Mutating an antibody Fv against a tail fiber assembly protein

The target is a tail fiber assembly protein: MNYFEATQSAYTRTPVRLPEWGDGKYVFWGTLNVPVVTTDESGVESESYEEYSGLCLSDGGGVSPYIATEEESISSDWSVI

The starting binder is an antibody Fv: VH: QVQLQESGPGLVKPSETLSLTCTVSGFLSSNDLYHWVRQAPGKGLEWLGVIDVDGDTGYNTPFTSRLTISVDTSKNQFSLKLSSVTAADTAVYYCARDRYFQGLHWGQGTLVTVSS VL: EIVLTQSPDFQSVTPKEKVTITCRASQSVEGFRHWYQQKPDQSPKLLIKHVSTLVSGIPSRFSGSGSGTDFTLTINSLEAEDAATYYCQQLRVWTSTFGQGTKLEIK

Predicted starting complex, target first:
Amino acid sequence: MNYFEATQSAYTRTPVRLPEWGDGKYVFWGTLNVPVVTTDESGVESESYEEYSGLCLSDGGGVSPYIATEEESISSDWSVI
Amino acid sequence: QVQLQESGPGLVKPSETLSLTCTVSGFLSSNDLYHWVRQAPGKGLEWLGVIDVDGDTGYNTPFTSRLTISVDTSKNQFSLKLSSVTAADTAVYYCARDRYFQGLHWGQGTLVTVSS
Amino acid sequence: EIVLTQSPDFQSVTPKEKVTITCRASQSVEGFRHWYQQKPDQSPKLLIKHVSTLVSGIPSRFSGSGSGTDFTLTINSLEAEDAATYYCQQLRVWTSTFGQGTKLEIK
């Protein structure tokens, strides 16, 4: 399937991966709390969390927002899990 | 640290409905799938079914006519009902959570005995 | 529809020896593949996820591998505390199957 079809599958709760990815690497649709660092006028940093809903990548035990590379976005080799 | 706790009657009469509730510490999450699995005494694990926070379910084929799994997000609970029970339904019943398809994390289980 | 068959069903083993448990799917396996350890009177515990990824806190003597219809759990130097029943699992979004289990005992 192409990338668009893969993102639709993920949105309907069926995770997707590329054939070169191992069993532990896949894209799914999810909600994450993403850290956001802000700096005040004195240069003091603080950390807060924002809710992210969208495509997520599980890779090597970590979960993060997924941003496709150019090669991934044009691939027709996506498959469901 | 999330904990799952099964609750319900430990004894059910034949032909009646077995009813269990799993309470999840924290919130039920849209990232998660919530499972029921059972284990008859001295036997292996038998997968029963799964539910998400939207109420979408999957059931193991032999149970499709007798099994209902439901969710109550306001109470952080999901539940199992198995109708028309027999002695063959005597088992330890586990609830479990799968986060991001990382595998199941299990409650402590509760024994349900079907007996006259 | 997918049947997972474990081999062996039961094995009595000497400490320090290598143990291999095989899980075979009745057809090509789609979905996620995991291993669980269950000691007597306890809930199953996730041991290996995604065929070969060791779960945090699990001793490094445990490992997993596999491709196609077969995947394996290996204990490279068995310890007494590893006496347990081991289950393989195939997990998809709306369906799952367990192997029948493999009981390991210490000689």

Binder residues carry the prefix HC or LC, for heavy or light chain, and unprefixed residues belong to the target. Numbering is sequential along each chain. All structures and outcomes here are computed from a structural model, so they are plausible predictions that no measurement has verified.

The site combines target strands, bearing Y26, F28, T31, L32, S58 and V63, with loops bearing R13, P15, D23 and I81. At the start, HC Y100, HC F101 and LC F32 cover its hydrophobic residues. HC D52 and HC D54 form salt bridges with R13, and LC R33 forms one with D23. HC N31 hydrogen bonds to the backbone of T31. Each design mutates the best binder so far, called the incumbent.

Engineered into the starting binder, the HC N31F and HC D52R mutations are predicted to loosen binding greatly. The pair removes both the side chain bonded to T31 and an acid paired with R13. No reliable pose emerges. Repulsion between the new arginine and R13 is plausible, but the blame cannot be assigned to either mutation alone.

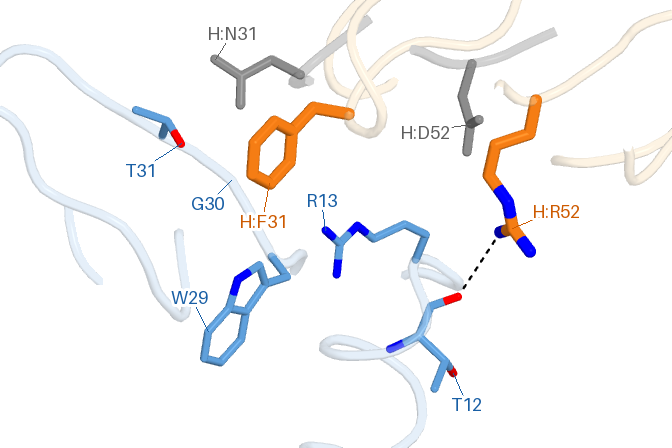
HC N31F and HC D52R are shown near target R13, G30 and T31, with old side chains gray, new ones orange and target residues blue. Only one of the repeated predictions is pictured each time, with dashes for its possible hydrogen bonds; the discussion ignores those that don't recur across predictions.

In the next design, LC R33P is predicted to render the binder far less sticky toward the target. Proline cannot replace the salt bridge to D23, and it also restricts the backbone. Either could matter, since the model cannot place this variant with confidence.

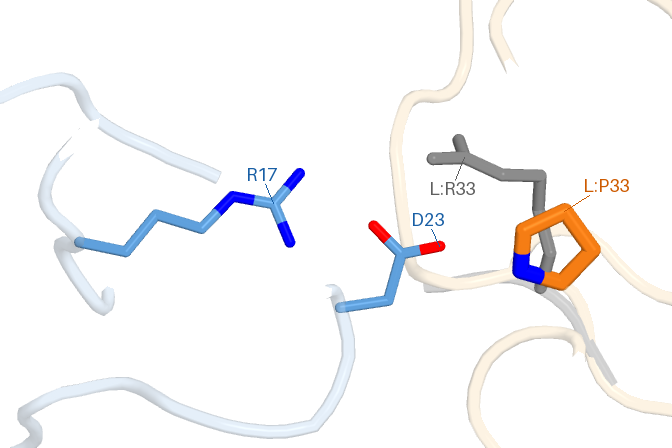
LC R33P is laid onto the earlier pose, beside target R17 and D23.

From what the model says, LC V51K likely has little effect on binding. The valine rests against D23, and the lysine keeps that contact while adding a salt bridge. Meanwhile LC R33 loses its own bridge to D23, so one positive partner seems simply to replace another. The mutation is not kept.

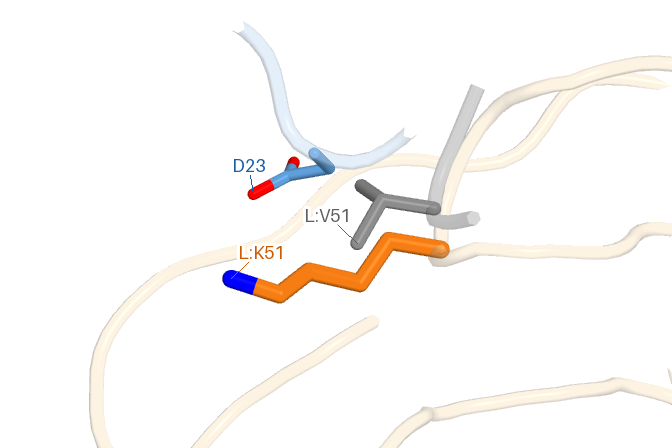
LC V51K is shown with target D23.

Introduced into the incumbent, HC L28S is expected to preserve binding. Neither side chain at this position in the first heavy-chain loop touches the target steadily. Elsewhere, HC Y100 gains a hydrogen bond to the T31 backbone while HC S30 loses one to R13, perhaps an even trade. The incumbent stands.

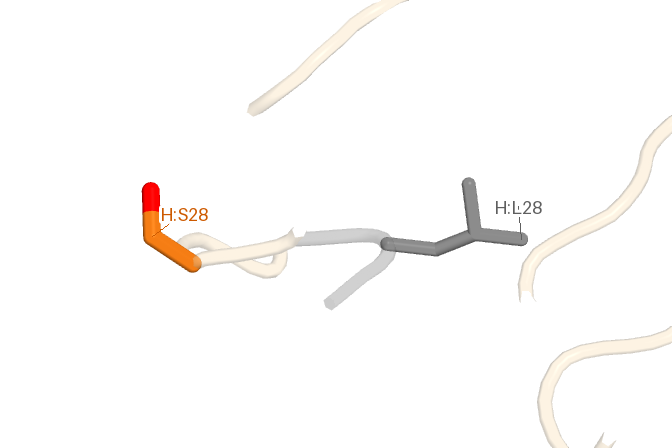
HC L28S is shown with the old binder laid onto the new pose and no target residue near enough to draw.

With LC G31W, the modelled binder is about as sticky as before. The glycine only grazes I81, and the much larger tryptophan only grazes D23 and I81. Added bulk apparently earns little without a surface to settle against, and the glycine stays.

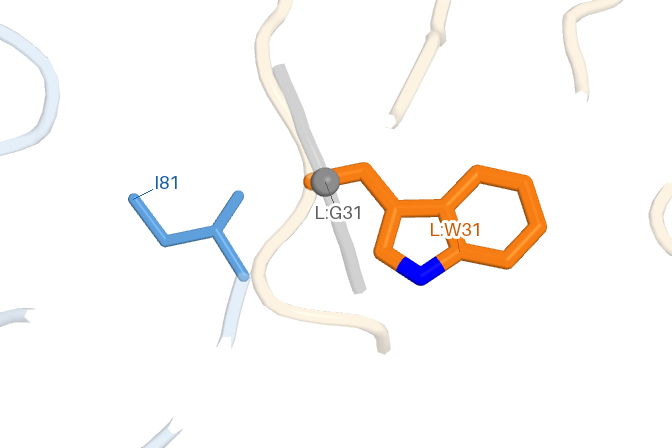
LC G31W is shown with target I81.

According to the model, LC F32Y likely diminishes binding sharply. The phenylalanine nestles among P15, Y26 and I81, whereas the tyrosine variant has no dependable pose. The only addition is a hydroxyl, which suggests that this largely nonpolar niche lacks the room or the hydrogen-bond partner for it.

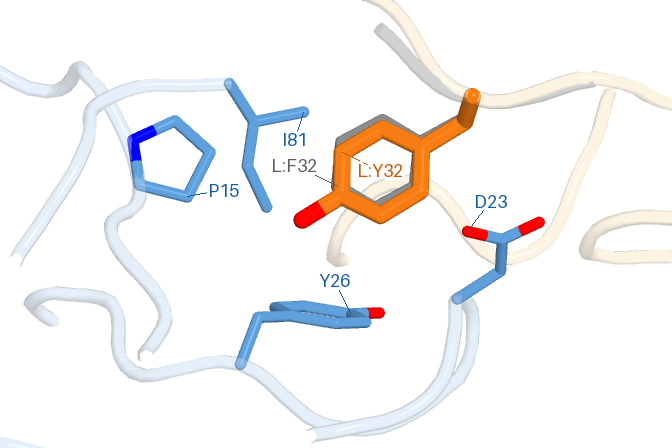
LC F32Y is laid onto the earlier pose, among target P15, D23, Y26 and I81.

Engineered in together, HC N31E and HC D52G are predicted to preserve binding. The glutamate lies against G30 and still offers T31 a hydrogen bond, while the glycine gives up the salt bridge to R13. HC Y100 gains a bond to the T31 backbone but leaves V63. The aspartate thus seems dispensable in this pairing, although one mutation could be masking the other. Neither is kept.

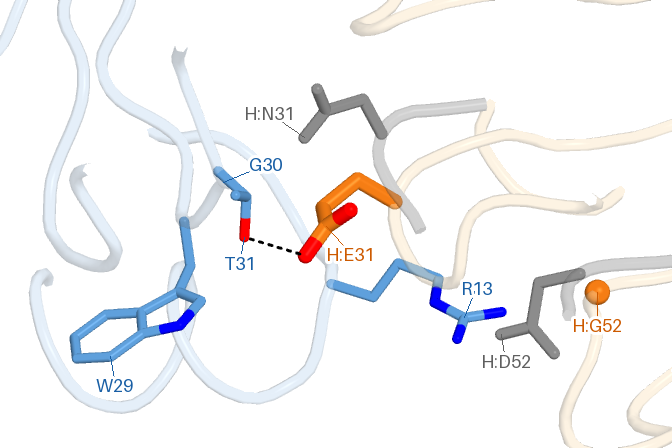
HC N31E and HC D52G are shown with target R13, W29, G30 and T31.

In the next design, HC Q102E is predicted to render the binder stickier. The glutamine, in the third heavy-chain loop, hydrogen bonds to Y26 and S58, whereas the glutamate merely brushes those residues and V63. The contacts do not explain the gain. This design becomes the incumbent.

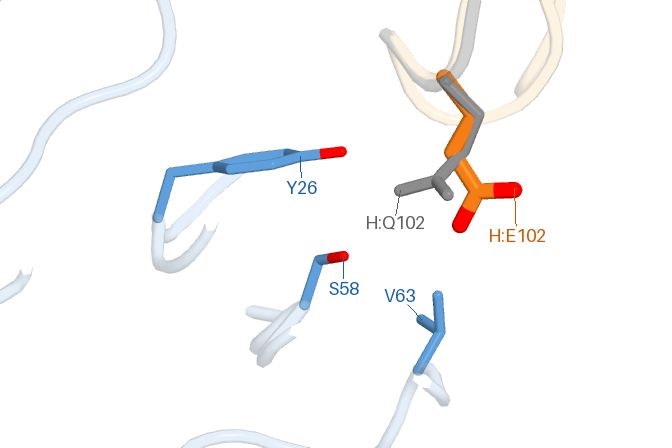
HC Q102E is shown with target Y26, S58 and V63.

From what the model says, HC Y100T likely diminishes binding. Threonine retains the backbone hydrogen bond to Y26 and the contact with F28, but it no longer reaches L32 or V63. The aromatic ring probably matters because it spans this hydrophobic patch, and the tyrosine stays.

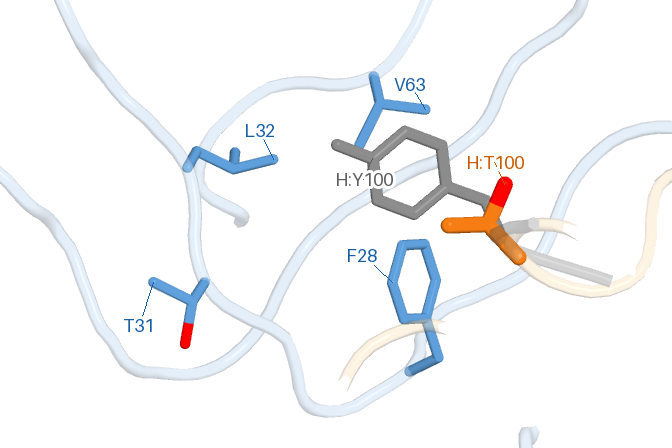
HC Y100T is shown with target F28, T31, L32 and V63.

Placed in the incumbent, HC N31K is predicted to loosen binding greatly. Asparagine fits against T31 and bonds to its backbone, and a long, positively charged lysine may be unable to reproduce that geometry. The variant's pose is too uncertain to confirm this.

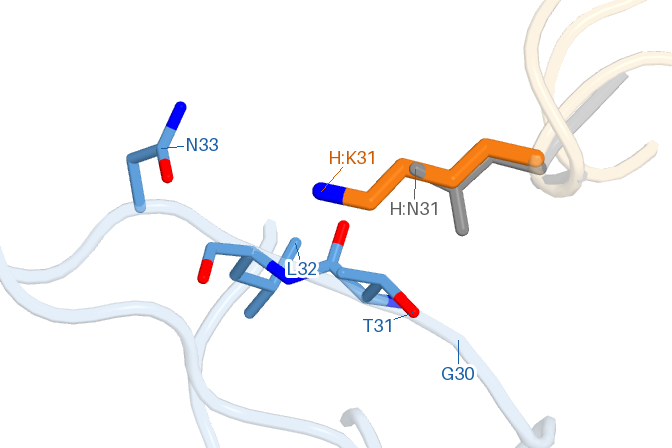
HC N31K is laid onto the earlier pose, near target G30, T31, L32 and N33.

With HC D52W, the modelled binder becomes stickier. The aspartate's salt bridge to R13 gives way to a tryptophan lying against that arginine, and HC D56 takes up a bridge to it. LC E30 also pairs with R17, though it nears the like charge of D23, and LC V93 loses touch with R13. Aromatic rings interact well with arginine, so R13 may benefit from having both a ring and nearby acids. The mutation joins HC Q102E in the incumbent.

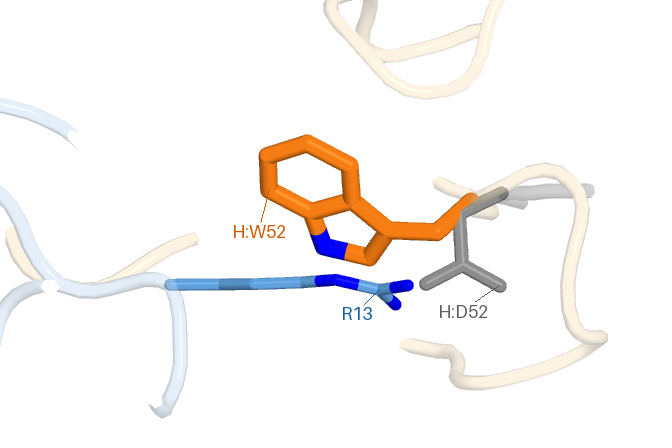
HC D52W is shown with target R13.

The model indicates that HC N31L likely diminishes binding by a large margin. Leucine touches G30 and T31 but cannot make the hydrogen bond to the T31 backbone, and HC F101 loses contact with F28. Since leucine is close to asparagine in size, the missing polar group is the likelier cause. That reading fits the glutamate tolerated earlier alongside HC D52G, which also bonds to T31.

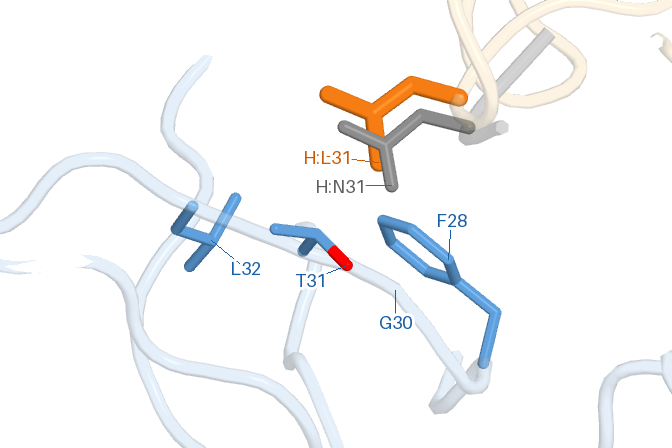
HC N31L is shown with target F28, G30, T31 and L32.

Engineered into the incumbent, LC R33L is expected to loosen binding severely. The side chain that pairs with D23 is gone, and no trustworthy pose results. Leucine lacks proline's backbone constraint yet also fares badly, which points to the lost positive charge as the shared cause. LC V51K, which is tolerated, leaves D23 with a positive partner.

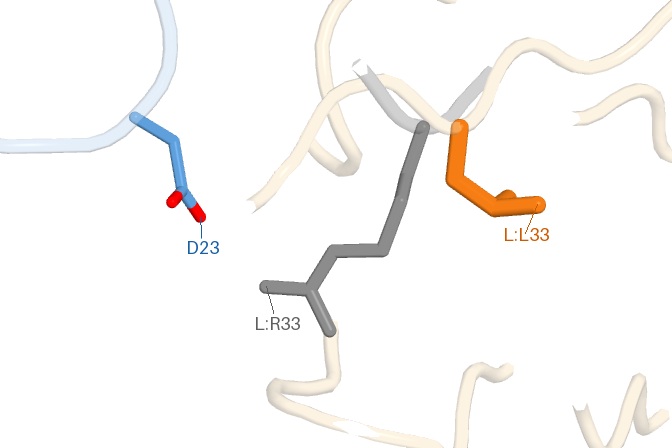
LC R33L is shown with target D23.

In the next design, HC V53D and LC V93Q are predicted to render the binder stickier. HC V53 has no lasting target contact, whereas the aspartate bridges to R13. HC D56 gives up its bridge to that arginine, and the HC S30 backbone gains a hydrogen bond to it. LC Q93 lies against V80 where the valine meets T14, and it keeps the backbone hydrogen bond with I81. Either mutation could supply the gain, and both pass into the incumbent.

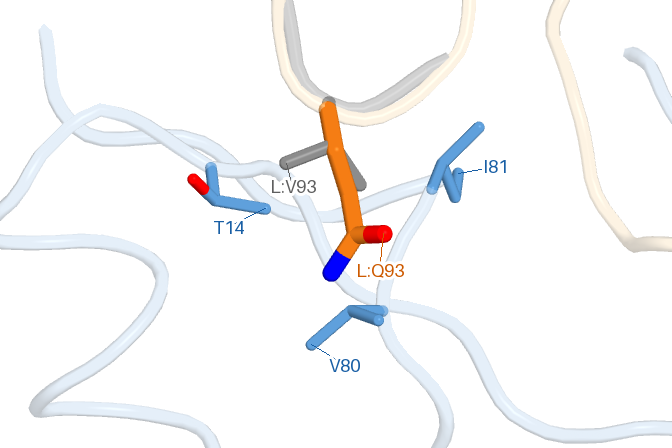
LC V93Q is shown with target T14, V80 and I81.

From what the model says, LC R92N likely leaves binding about the same. Arginine and asparagine both rest against I81, so this contact appears to need neither a long side chain nor a positive charge. The incumbent is unchanged.

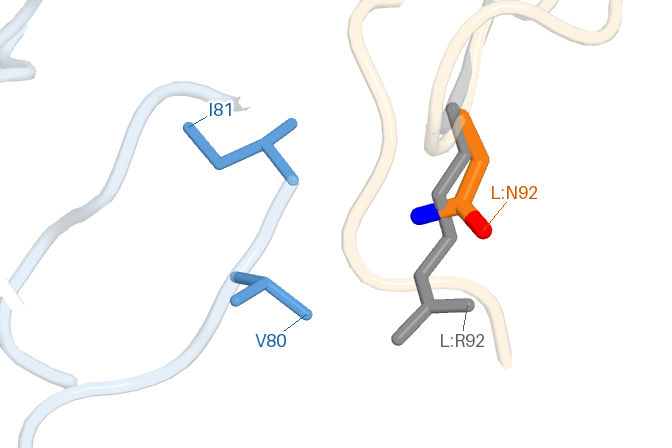
LC R92N is shown with target V80 and I81.

Introduced into the incumbent, HC S30T is predicted to preserve binding. Threonine keeps the backbone hydrogen bond to R13 and adds a bond to T31, while the LC E30 backbone gains one to R17. Such bonds may do little more than replace bonds to water. The serine stays.

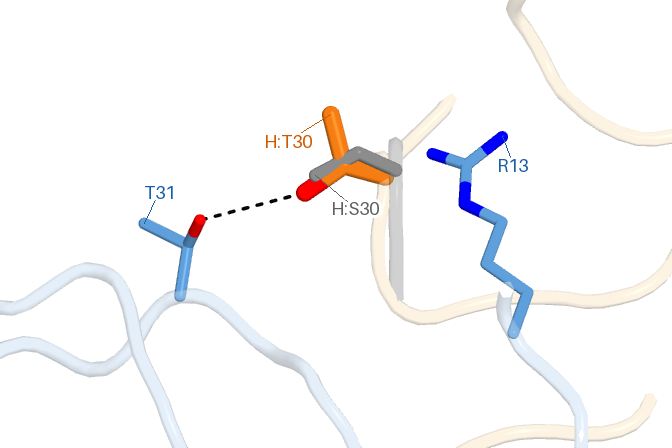
HC S30T is shown with target R13 and T31.

With LC T53Q, the modelled binder is no more or less sticky to any clear degree. The threonine makes no steady contact, and the longer glutamine only skims G24 and G60, probably too lightly to matter. The mutation is not kept.

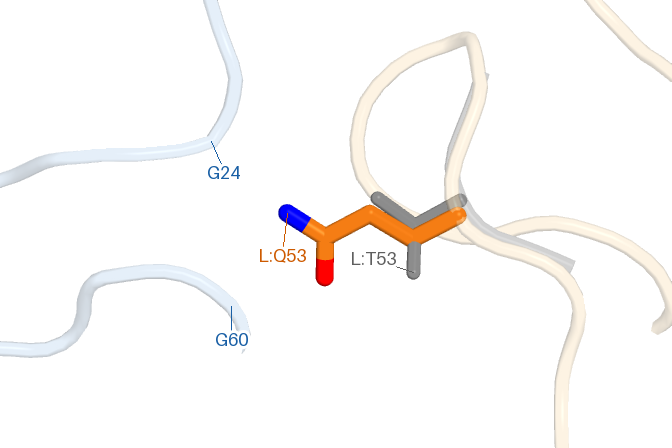
LC T53Q is shown with target G24 and G60.

The best design overall carries HC D52W, HC V53D, HC Q102E and LC V93Q. It is predicted to bind far better than the starting Fv, and its interface is modelled with confidence.

Its sequence is: VH: QVQLQESGPGLVKPSETLSLTCTVSGFLSSNDLYHWVRQAPGKGLEWLGVIWDDGDTGYNTPFTSRLTISVDTSKNQFSLKLSSVTAADTAVYYCARDRYFEGLHWGQGTLVTVSS VL: EIVLTQSPDFQSVTPKEKVTITCRASQSVEGFRHWYQQKPDQSPKLLIKHVSTLVSGIPSRFSGSGSGTDFTLTINSLEAEDAATYYCQQLRQWTSTFGQGTKLEIK

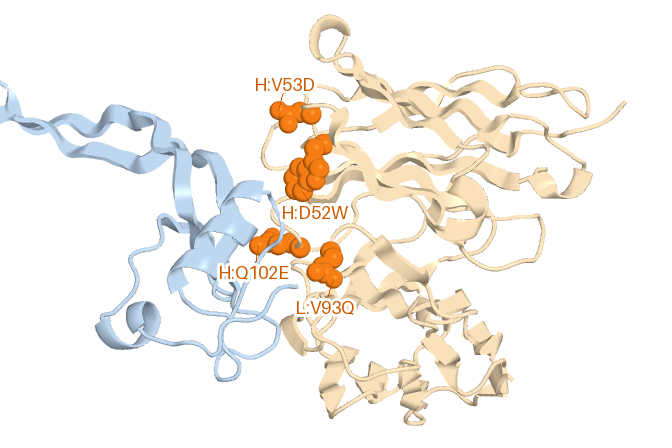
The whole final complex is shown with the target pale blue, the binder pale orange and the side chains that differ from the start as orange spheres.

The predictions favor a binder that covers this target's hydrophobic surface with aromatic rings. HC Y100 spans F28, L32 and V63, HC F101 meets P15, Y26 and F28, and LC F32 sits among P15, Y26 and I81. Around R13, they favor tryptophan at HC 52 with acids close by, here HC D53 and HC D54, although the evidence for HC D53 is inseparable from that for LC Q93. They also prefer glutamate to glutamine at HC 102, for reasons the contacts leave open.

Two polar contacts appear worth protecting: a positive partner for D23, supplied by LC R33, and a hydrogen bond to T31, supplied by HC N31. The predictions argue against proline or leucine at LC 33, lysine or leucine at HC 31, a hydroxyl on the ring of LC F32, and shrinking HC Y100 to threonine. They show little reward for the changes tried at the margins, at HC 28, LC 31 and LC 53, and an extra hydrogen bond does not by itself imply tighter predicted binding.